The target was the tail fiber assembly protein from Enterobacterales.

Target sequence: MELLAPTAEELTASAEANKSRLRLEADSEIDWRQDAVDLGIATEDEKAQLDEWKKYRVLVNRVDTSNPDWPDKPASQ

Starting antibody Fv, numbered sequentially along each chain: VH: QVHLQQSGAELLRPGTSVKMSCKASGYTFTSNYMGWTKQRPGHGLEWIGDIYPKRGGTNYNEKFKGKATLTADKSSSTAYMQFSSLTSEDSAIYYCAREADDEDMVGAFDYWGQGTSVTVSS VL: DIILTQDELSNPVTSGESVSISCRSSKSLASSFGVYSINWFLQRPGQSPQLLIYLALFRASGVSDRFSGSGSGTDFTLEISRVKAEDVGVYYCQQHSPSSITFGGGTKLEIK

Computed backbone of the complex, before any changes:
Amino acid sequence: MELLAPTAEELTASAEANKSRLRLEADSEIDWRQDAVDLGIATEDEKAQLDEWKKYRVLVNRVDTSNPDWPDKPASQ
Amino acid sequence: QVHLQQSGAELLRPGTSVKMSCKASGYTFTSNYMGWTKQRPGHGLEWIGDIYPKRGGTNYNEKFKGKATLTADKSSSTAYMQFSSLTSEDSAIYYCAREADDEDMVGAFDYWGQGTSVTVSS
Amino acid sequence: DIILTQDELSNPVTSGESVSISCRSSKSLASSFGVYSINWFLQRPGQSPQLLIYLALFRASGVSDRFSGSGSGTDFTLEISRVKAEDVGVYYCQQHSPSSITFGGGTKLEIK
């Protein structure tokens, strides 16, 4: 029983790691699309996906790692 | 303390052009989009377009394409908007407004200039 | 284009009371996350607009907790509790979509 139940500290550490991973992914999806927009060469799809990934990142930033509620990632094209 | 200082009031004749300025201070000018809006009495606010000074990318409201030209001078931290072929419909107060670079406030206009009044007389 | 409609307040508001200001969108605003790109601004007499609420829900830095935003889909609301004289002005909602930025026509708040 005890070997199967993580502590509250272990759950929070796992949530913090997951939050960091989701942030890095969101940043990656945002960075190159933001570059395209900043250069004035973004497609309409790239602009729409950029907006979605930025909203997703806001929600990830606000996840309480002691009681996590993970947002769904933006839909693929 | 972010501050956006706009150029003074303009009185212009129909068919001419005007170029107004928005000088930024208190932040890194190249790090944020600068947007422009039009406000006429009884018509509220209209978005004209924005510019990213670092790379020069612009976005325009379709209504203002060919009418407005947005530019930026990085060395003076100044954004510019030029209107061509002025008519009485262009009489308005024009605002520059910074788009926030904060991840939590993405796309919000967090600081506004004081406005430039343009009057086009017949 | 997305048209935002704001109703007029029928009467001046009594100081200390609460008021709700509505903003309706001509199209359902898409959201994959329950997050909407609706911003609220106050323009006090003779001043430029001031950001109050962003993403429909969140207060901008330095904005009183008397202001709160809510809504989804096509219907959005700005709530102002314990209305003060400093709240007098015109309130604008604004949407930011990838293809356009539009503002509502404004709602004037007056205190009797």
């Amino acid at each position: 029983m005890e070997l199967l139940a993580p502590t509250a500290e272990e759950l929070t550490a796992s949530a913090e790691a997951n939050k960091s991973r989701l942030r890095l992914e969101a940043d990656s999806e945002i960075d190159w699309r933001q570059d395209a927009v900043d250069l004035g060469i973004a497609t309409e799809d790239e602009k729409a996906q950029l907006d979605e990934w930025k909203k997703y990142r806001v929600l990830v930033n606000r996840v309480d790692t002691s009681n996590p509620d993970w947002p769904d990632k933006p839909a693929s094209q | 303390q972010v501050h956006l200082q706009q150029s003074g009031a303009e009185l212009l004749r129909p068919g001419t052009s005007v170029k107004m300025s928005c000088k930024a201070s208190g932040y890194t000018f190249t790090s944020n989009y600068m947007g422009w809006t039009k406000q006429r009495p009884g018509h509220g606010l209209e978005w004209i377009g924005d510019i990213y000074p670092k790379r020069g990318g612009t976005n325009y409201n379709e209504k203002f394409k060919g009418k407005a030209t947005l530019t930026a001078d990085k060395s003076s931290s100044t954004a510019y908007m030029q209107f061509s072929s002025l008519t009485s419909e262009d009489s308005a107060i024009y605002y520059c407004a910074r788009e926030a670079d904060d991840e939590d406030m993405v796309g919000a206009f967090d600081y506004w200039g004081q406005g430039t009044s343009v009057t086009v007389s017949s | 284009d997305i048209i935002l409609t704001q109703d007029e307040l029928s009467n001046p508001v009594t100081s200390g009371e609460s008021v709700s200001i509505s903003c309706r969108s001509s199209k359902s605003l898409a959201s994959s996350f329950g997050v909407y790109s609706i911003n609220w601004f106050l323009q006090r007499p003779g001043q430029s607009p001031q950001l109050l609420i962003y993403l429909a829900l969140f207060r901008a830095s330095g904005v009183s907790d008397r202001f709160s935003g809510s809504g989804s889909g096509t219907d959005f609301t700005l709530e102002i509790s314990r209305v003060k004289a400093e709240d007098v002005g015109v309130y604008y909602c604004q949407q930011h979509s990838p293809s356009s930025i539009t503002f509502g026509g404004g709602t004037k708040l007056e205190i009797k």

All structures and binding outcomes described here were predicted by computation, and none was measured.

## Round 1: light 37

Light S37L decreased predicted affinity relative to the starting design. In CDR-L1, Ser37 had hydrogen-bonded to target Lys55. Leucine's side chain cannot make that bond, which may explain the loss, although the variant could not be placed reliably on the target.

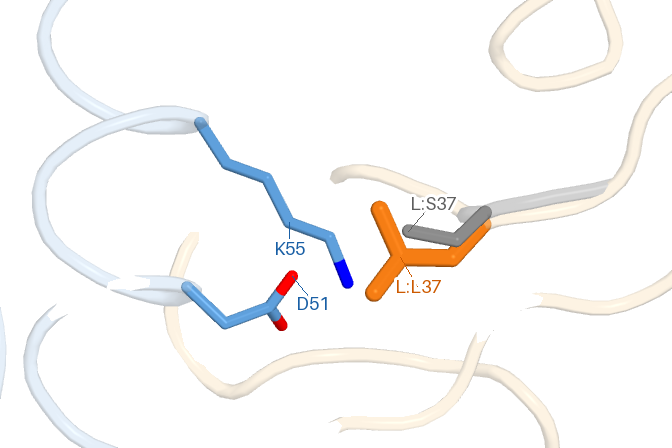
Light S37L, overlaid on the earlier pose near target Asp51 and Lys55, with the old side chain gray, the new one orange and target residues blue, as in all close-ups. Only one of the repeated predictions is pictured each time, with dashes for its possible hydrogen bonds; a bond that most other predictions lack is treated as absent in the text.

## Round 2: light 35

Light V35T also lowered computed binding. Val35 in CDR-L1 had rested against target Lys55 and Leu59. Threonine trades a methyl group for a hydroxyl, probably a poor match for this largely nonpolar patch, but the new pose was uncertain.

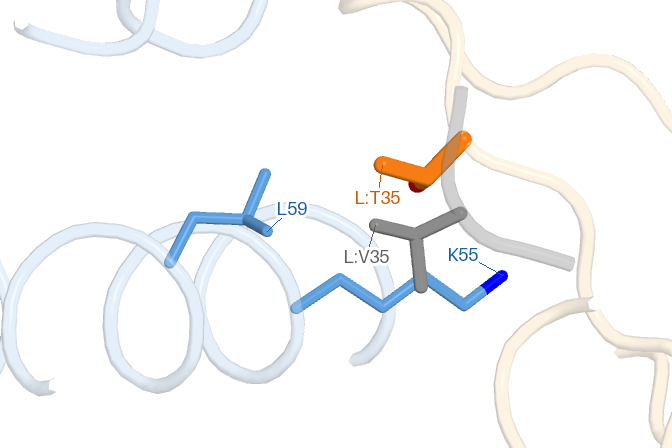
Light V35T with target Lys55 and Leu59.

## Round 3: heavy 57

Heavy G57S brought a predicted gain and was carried forward. Gly57 in CDR-H2 had only grazed target Asp38, whereas serine hydrogen-bonded to its backbone. A small hydroxyl apparently supplied an anchor without crowding the end of the target helix.

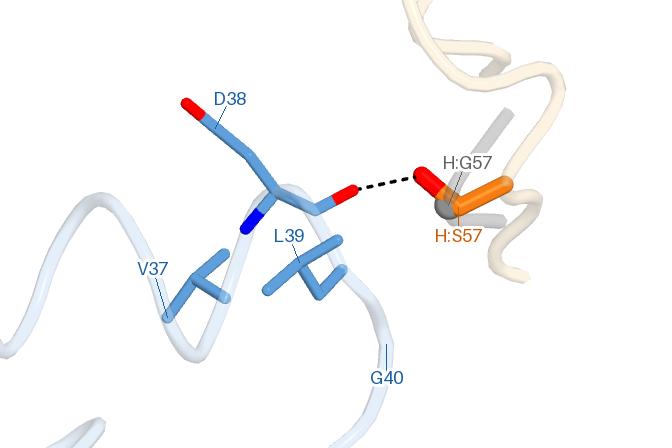
Heavy G57S with target Val37, Asp38, Leu39 and Gly40.

## Round 4: heavy 103, light 58

Heavy E103S + light F58D was predicted to be harmful relative to the best design so far. Heavy Glu103 in CDR-H3 had formed salt bridges with target Arg23 and Arg57 and a hydrogen bond with Asn61. Light Phe58 in CDR-L2 had lain against target Arg62. Losing either the charge or the ring could have mattered, and no dependable pose emerged.

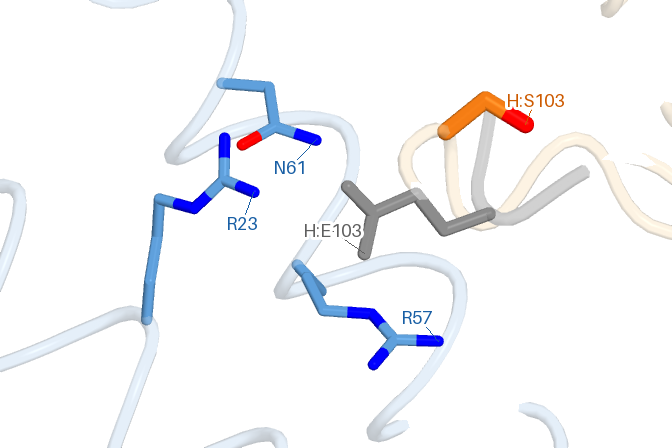
Heavy E103S with target Arg23, Arg57 and Asn61.

## Round 5: heavy 106, light 30

Heavy V106D + light A30V caused a large predicted loss. Heavy Val106 in CDR-H3 had leaned on target Lys54, while light Ala30 in CDR-L1 had scarcely reached target Lys55. Lysine has a long hydrocarbon stem, so an opposite charge need not beat a nonpolar neighbor. With two replacements and an unreliable pose, the cause stayed open.

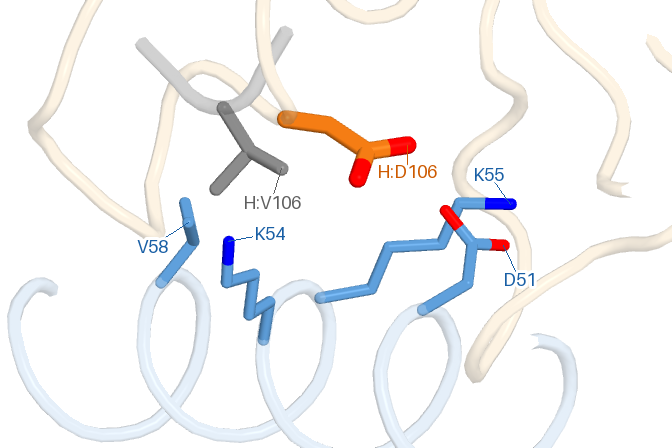
Heavy V106D, overlaid on the earlier pose near target Asp51, Lys54, Lys55 and Val58.

## Round 6: light 33 and 35

Light F33I + V35L increased predicted affinity greatly, and both replacements were kept. In CDR-L1, Ile33 retained phenylalanine's contacts with target Glu52, Lys55, Tyr56, Leu59 and Pro74. Leu35 still met target Lys55 and Leu59, adding contact with Val58 and a backbone hydrogen bond to Lys55.

Elsewhere, heavy Asp104 gained a salt bridge with target Arg62, and light Ser31 a hydrogen bond with target Glu52. The pair seemingly seated the loop better, though neither replacement could be credited alone.

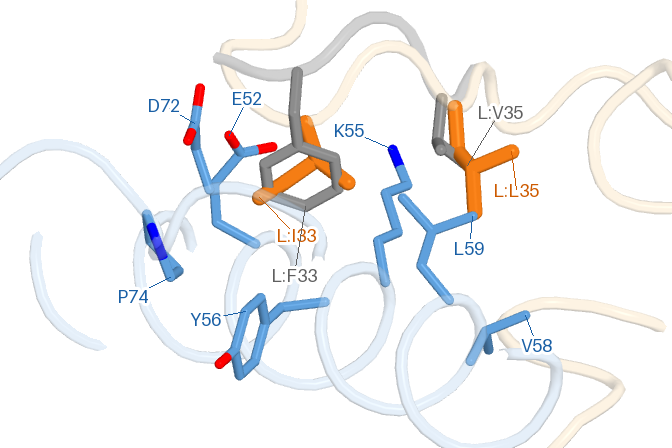
Light F33I + V35L with target Glu52, Lys55, Tyr56, Val58, Leu59, Asp72 and Pro74.

## Round 7: light 33

With light I33T, computed binding went down sharply. Threonine gave up isoleucine's contacts and instead made a backbone hydrogen bond to target Arg57. Hydrogen bonds from light Ser31 and Ser32 to target Glu52, and from heavy Glu103 to target Asn61, vanished too. A sizable hydrophobic side chain here probably held the wider interface in place.

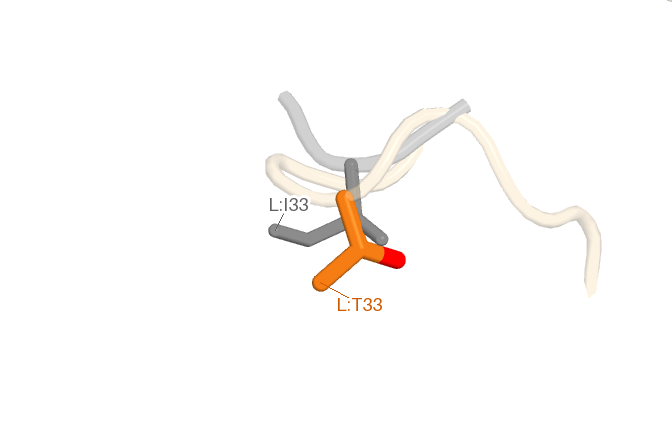
Light I33T, with the old binder overlaid on the new pose and no target residue near enough to draw.

## Round 8: heavy 55 and 103, light 98

Heavy R55Y + heavy E103D + light P98F left predicted affinity about unchanged and was not kept. Heavy Tyr55 in CDR-H2 touched target Asp38 as well as Leu39. The shorter heavy Asp103 kept the salt bridge with target Arg23 but lost the bridge to Arg57 and the hydrogen bond to Asn61. In CDR-L3, light Phe98 retained proline's contacts with target Lys47 and Ala48, but not Asp51. Gains and losses may have canceled.

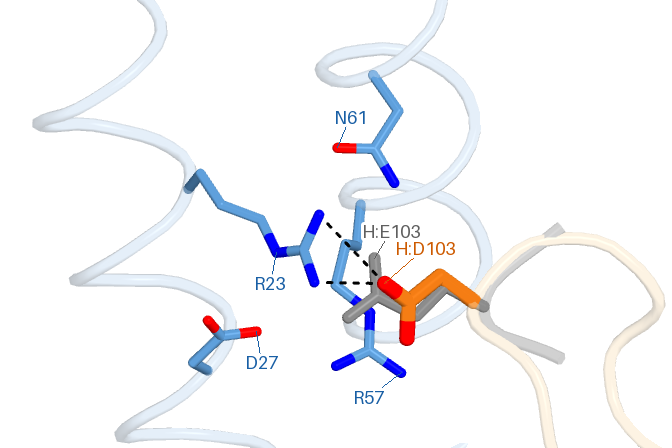
Heavy E103D with target Arg23, Asp27, Arg57 and Asn61.

## Round 9: light 31

Light S31D was predicted to be harmless, but offered no advantage and was set aside. In CDR-L1, aspartate exchanged serine's hydrogen bond to target Glu52 for a salt bridge with Lys55. Repulsion from target Asp51 and Glu52 plausibly offset that attraction, and light Ser32 lost its backbone bond to target Glu52.

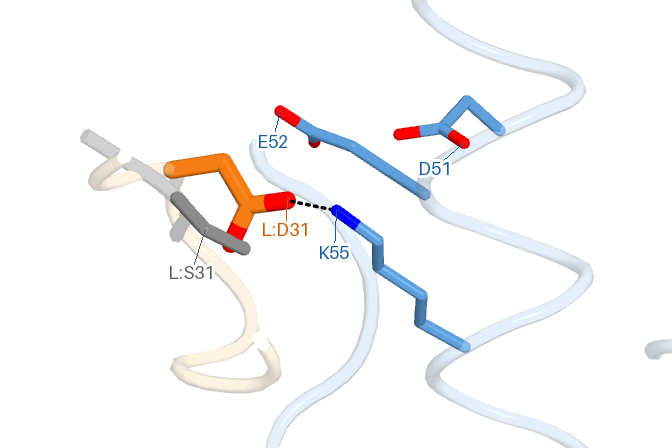
Light S31D with target Asp51, Glu52 and Lys55.

## Round 10: heavy 103

Heavy E103Y decreased predicted affinity. Tyrosine lay against target Arg23, Asp27, Arg57 and Asn61 and hydrogen-bonded to Asp27, but forfeited glutamate's salt bridges. Heavy Asp101 gained a bridge to target Lys54, while the new contacts of heavy Ser57, heavy Asp104 and light Leu35 from rounds 3 and 6 partly gave way. The target's arginines seemed to favor an acid, despite nearby Asp27.

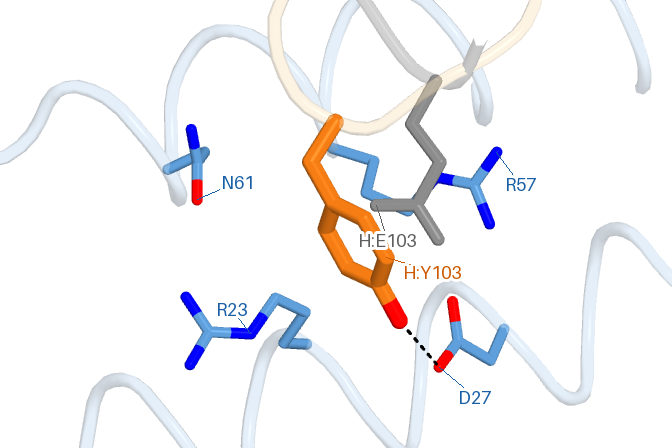
Heavy E103Y with target Arg23, Asp27, Arg57 and Asn61.

## Round 11: light 35

Light L35M produced a large predicted loss. Methionine preserved the backbone hydrogen bond to target Lys55 and the contacts with Lys55 and Leu59, but missed Val58. Hydrophobicity alone was apparently insufficient, and leucine's branched shape may have fitted this helix face better.

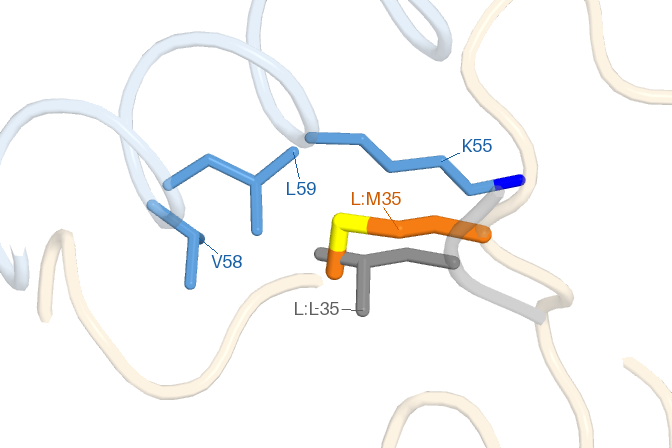
Light L35M with target Lys55, Val58 and Leu59.

## Round 12: heavy 33, light 58

Heavy Y33L + light F58G was expected to hurt binding badly. It removed the hydroxyl through which heavy Tyr33 in CDR-H1 had bonded to target Asp38, along with the light-chain ring beside target Arg62. Either could have been responsible, and the variant's placement was too uncertain to interpret.

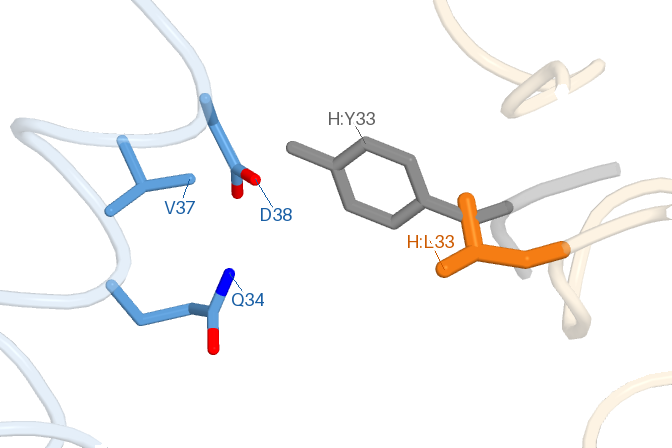
Heavy Y33L with target Gln34, Val37 and Asp38.

## Round 13: heavy 32 and 52, light 31

Heavy N32L + heavy Y52H + light S31D raised computed binding and became the best design so far. Heavy position 32 in CDR-H1 had no lasting target contact before or after. Heavy His52 in CDR-H2 touched target Asp38, as tyrosine had, and light Asp31 again bridged to target Lys55.

Heavy Tyr33 and Arg55 gained contact with target Asp38, while heavy Asp104 lost its bridge to target Arg62 and met Val58. Since light S31D alone had been neutral, the gain probably depended on one or both heavy replacements.

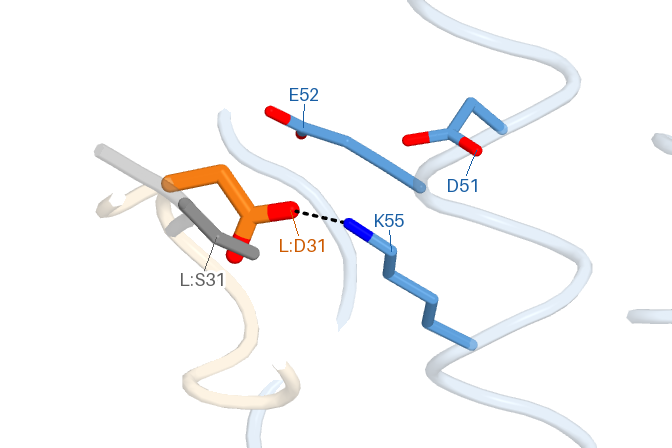
Light S31D with target Asp51, Glu52 and Lys55.

## Round 14: light 32

Light S32T made little difference to predicted affinity, so serine stayed. In CDR-L1, Ser32 had hydrogen-bonded to target Glu52 and the backbone of Ala75, which threonine only brushed. A new hydrogen bond from heavy His52 to target Asp38, and less repulsion between light Asp31 and target Glu52, may have compensated.

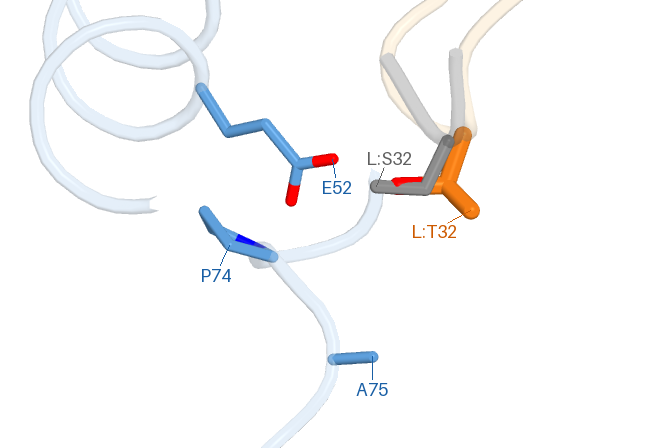
Light S32T with target Glu52, Pro74 and Ala75.

## Round 15: heavy 33 and 55, light 54

Heavy Y33R + heavy R55M + light Y54K gave a predicted loss. Heavy Arg33 bonded to the backbone of target Val37, abandoning tyrosine's hold on Asp38. Heavy Met55 kept arginine's contacts with target Asp38 and Leu39. In the light framework, Lys54 lost tyrosine's hydrogen bond to target Arg62, whose like charge may have repelled it. Removing the tyrosines was a plausible cause, though neither was tested alone.

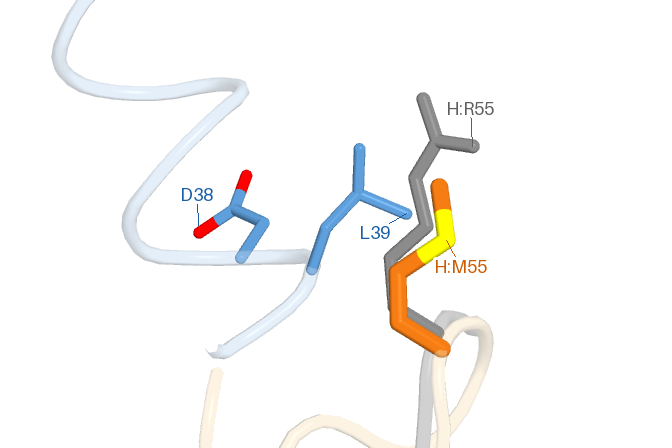
Heavy R55M with target Asp38 and Leu39.

## Round 16: heavy 33 and 55, light 58

Computed binding fell steeply with heavy Y33H + heavy R55I + light F58H. Heavy His33 barely reached target Gln34 and Asp38, losing tyrosine's hydrogen bond. Heavy Ile55 still touched target Asp38 and Leu39, and light His58 stayed against target Arg62, adding a hydrogen bond. The contacts pointed toward heavy position 33 without isolating it.

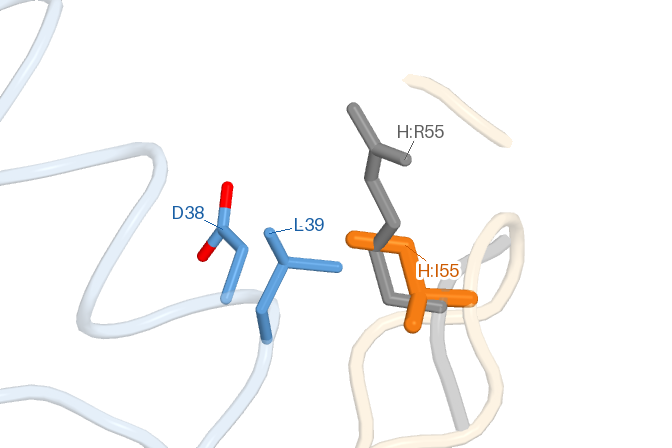
Heavy R55I with target Asp38 and Leu39.

## Round 17: heavy 104

Heavy D104T decreased predicted affinity greatly. Asp104 in CDR-H3 had touched target Val58 and hydrogen-bonded to Asn61, whereas threonine only skimmed these and Arg62. The carboxylate probably offered both a better hydrogen-bond acceptor and a suitable charge near the target arginine.

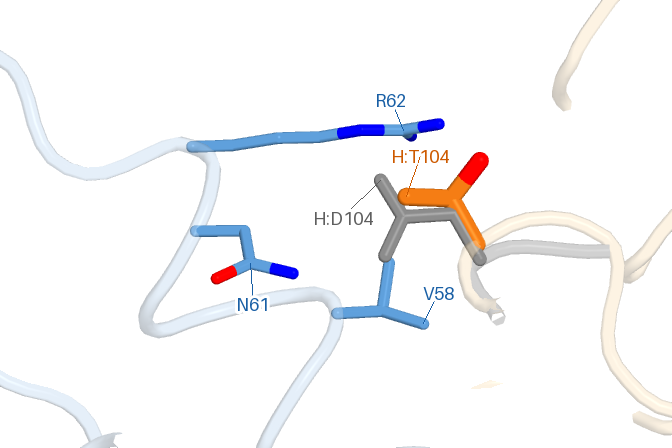
Heavy D104T with target Val58, Asn61 and Arg62.

## Round 18: heavy 52, light 58

Heavy H52K + light F58N was predicted to be harmful. Heavy Lys52 formed a salt bridge with target Asp38, but heavy Tyr33 and Arg55 no longer nestled against that residue, and heavy Ser57 lost its bond to the Asp38 backbone. Light Asn58 traded the ring's contact with target Arg62 for a hydrogen bond. The new polar interactions seemingly did not repay what was lost.

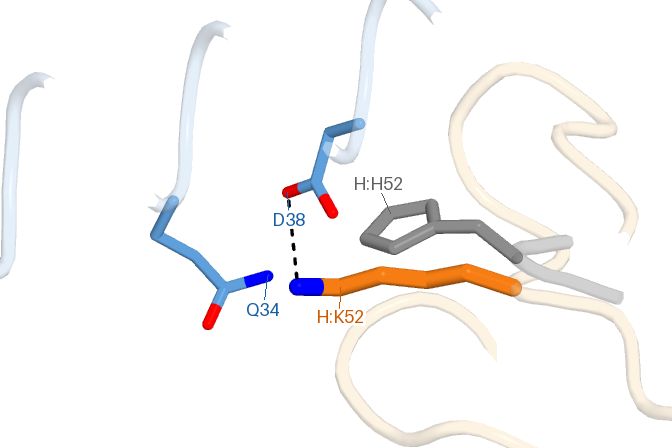
Heavy H52K with target Gln34 and Asp38.

## The final design

The best design overall came from round 13 and carried heavy N32L + Y52H + G57S and light S31D + F33I + V35L. It had a confidently modelled interface and a large predicted gain over the start.

Final sequence: VH: QVHLQQSGAELLRPGTSVKMSCKASGYTFTSLYMGWTKQRPGHGLEWIGDIHPKRGSTNYNEKFKGKATLTADKSSSTAYMQFSSLTSEDSAIYYCAREADDEDMVGAFDYWGQGTSVTVSS VL: DIILTQDELSNPVTSGESVSISCRSSKSLADSIGLYSINWFLQRPGQSPQLLIYLALFRASGVSDRFSGSGSGTDFTLEISRVKAEDVGVYYCQQHSPSSITFGGGTKLEIK

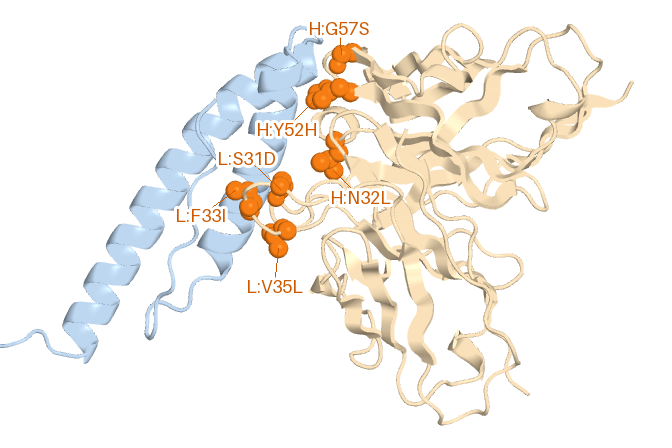
The whole final complex, with the target pale blue, the binder pale orange and side chains that differ from the start as orange spheres.

## What this target wants

The predictions favored branched hydrophobic residues in CDR-L1: light Ile33 against target Glu52, Lys55, Tyr56 and Pro74, and light Leu35 against target Lys55, Val58 and Leu59. Beside them, light Ser37 supplied a hydrogen bond to target Lys55. In CDR-H3, acids at heavy 103 and 104 suited the region around target Arg57, Asn61 and Arg62. Around target Asp38, the favored arrangement combined heavy Tyr33, a ring at heavy 52 and the small hydroxyl of heavy Ser57.

Light Tyr54 and Phe58 beside target Arg62, and heavy Val106 against target Lys54, also looked worth preserving, although they, like heavy Tyr33, were only changed in combinations. Light 31 and 32 appeared more tolerant.

The predictions argued against threonine at light 33 or 35, methionine at light 35, leucine at light 37, and removing either of those two CDR-H3 acids. An added salt bridge did not reliably raise computed binding when it came with nearby like charges or lost neighboring contacts.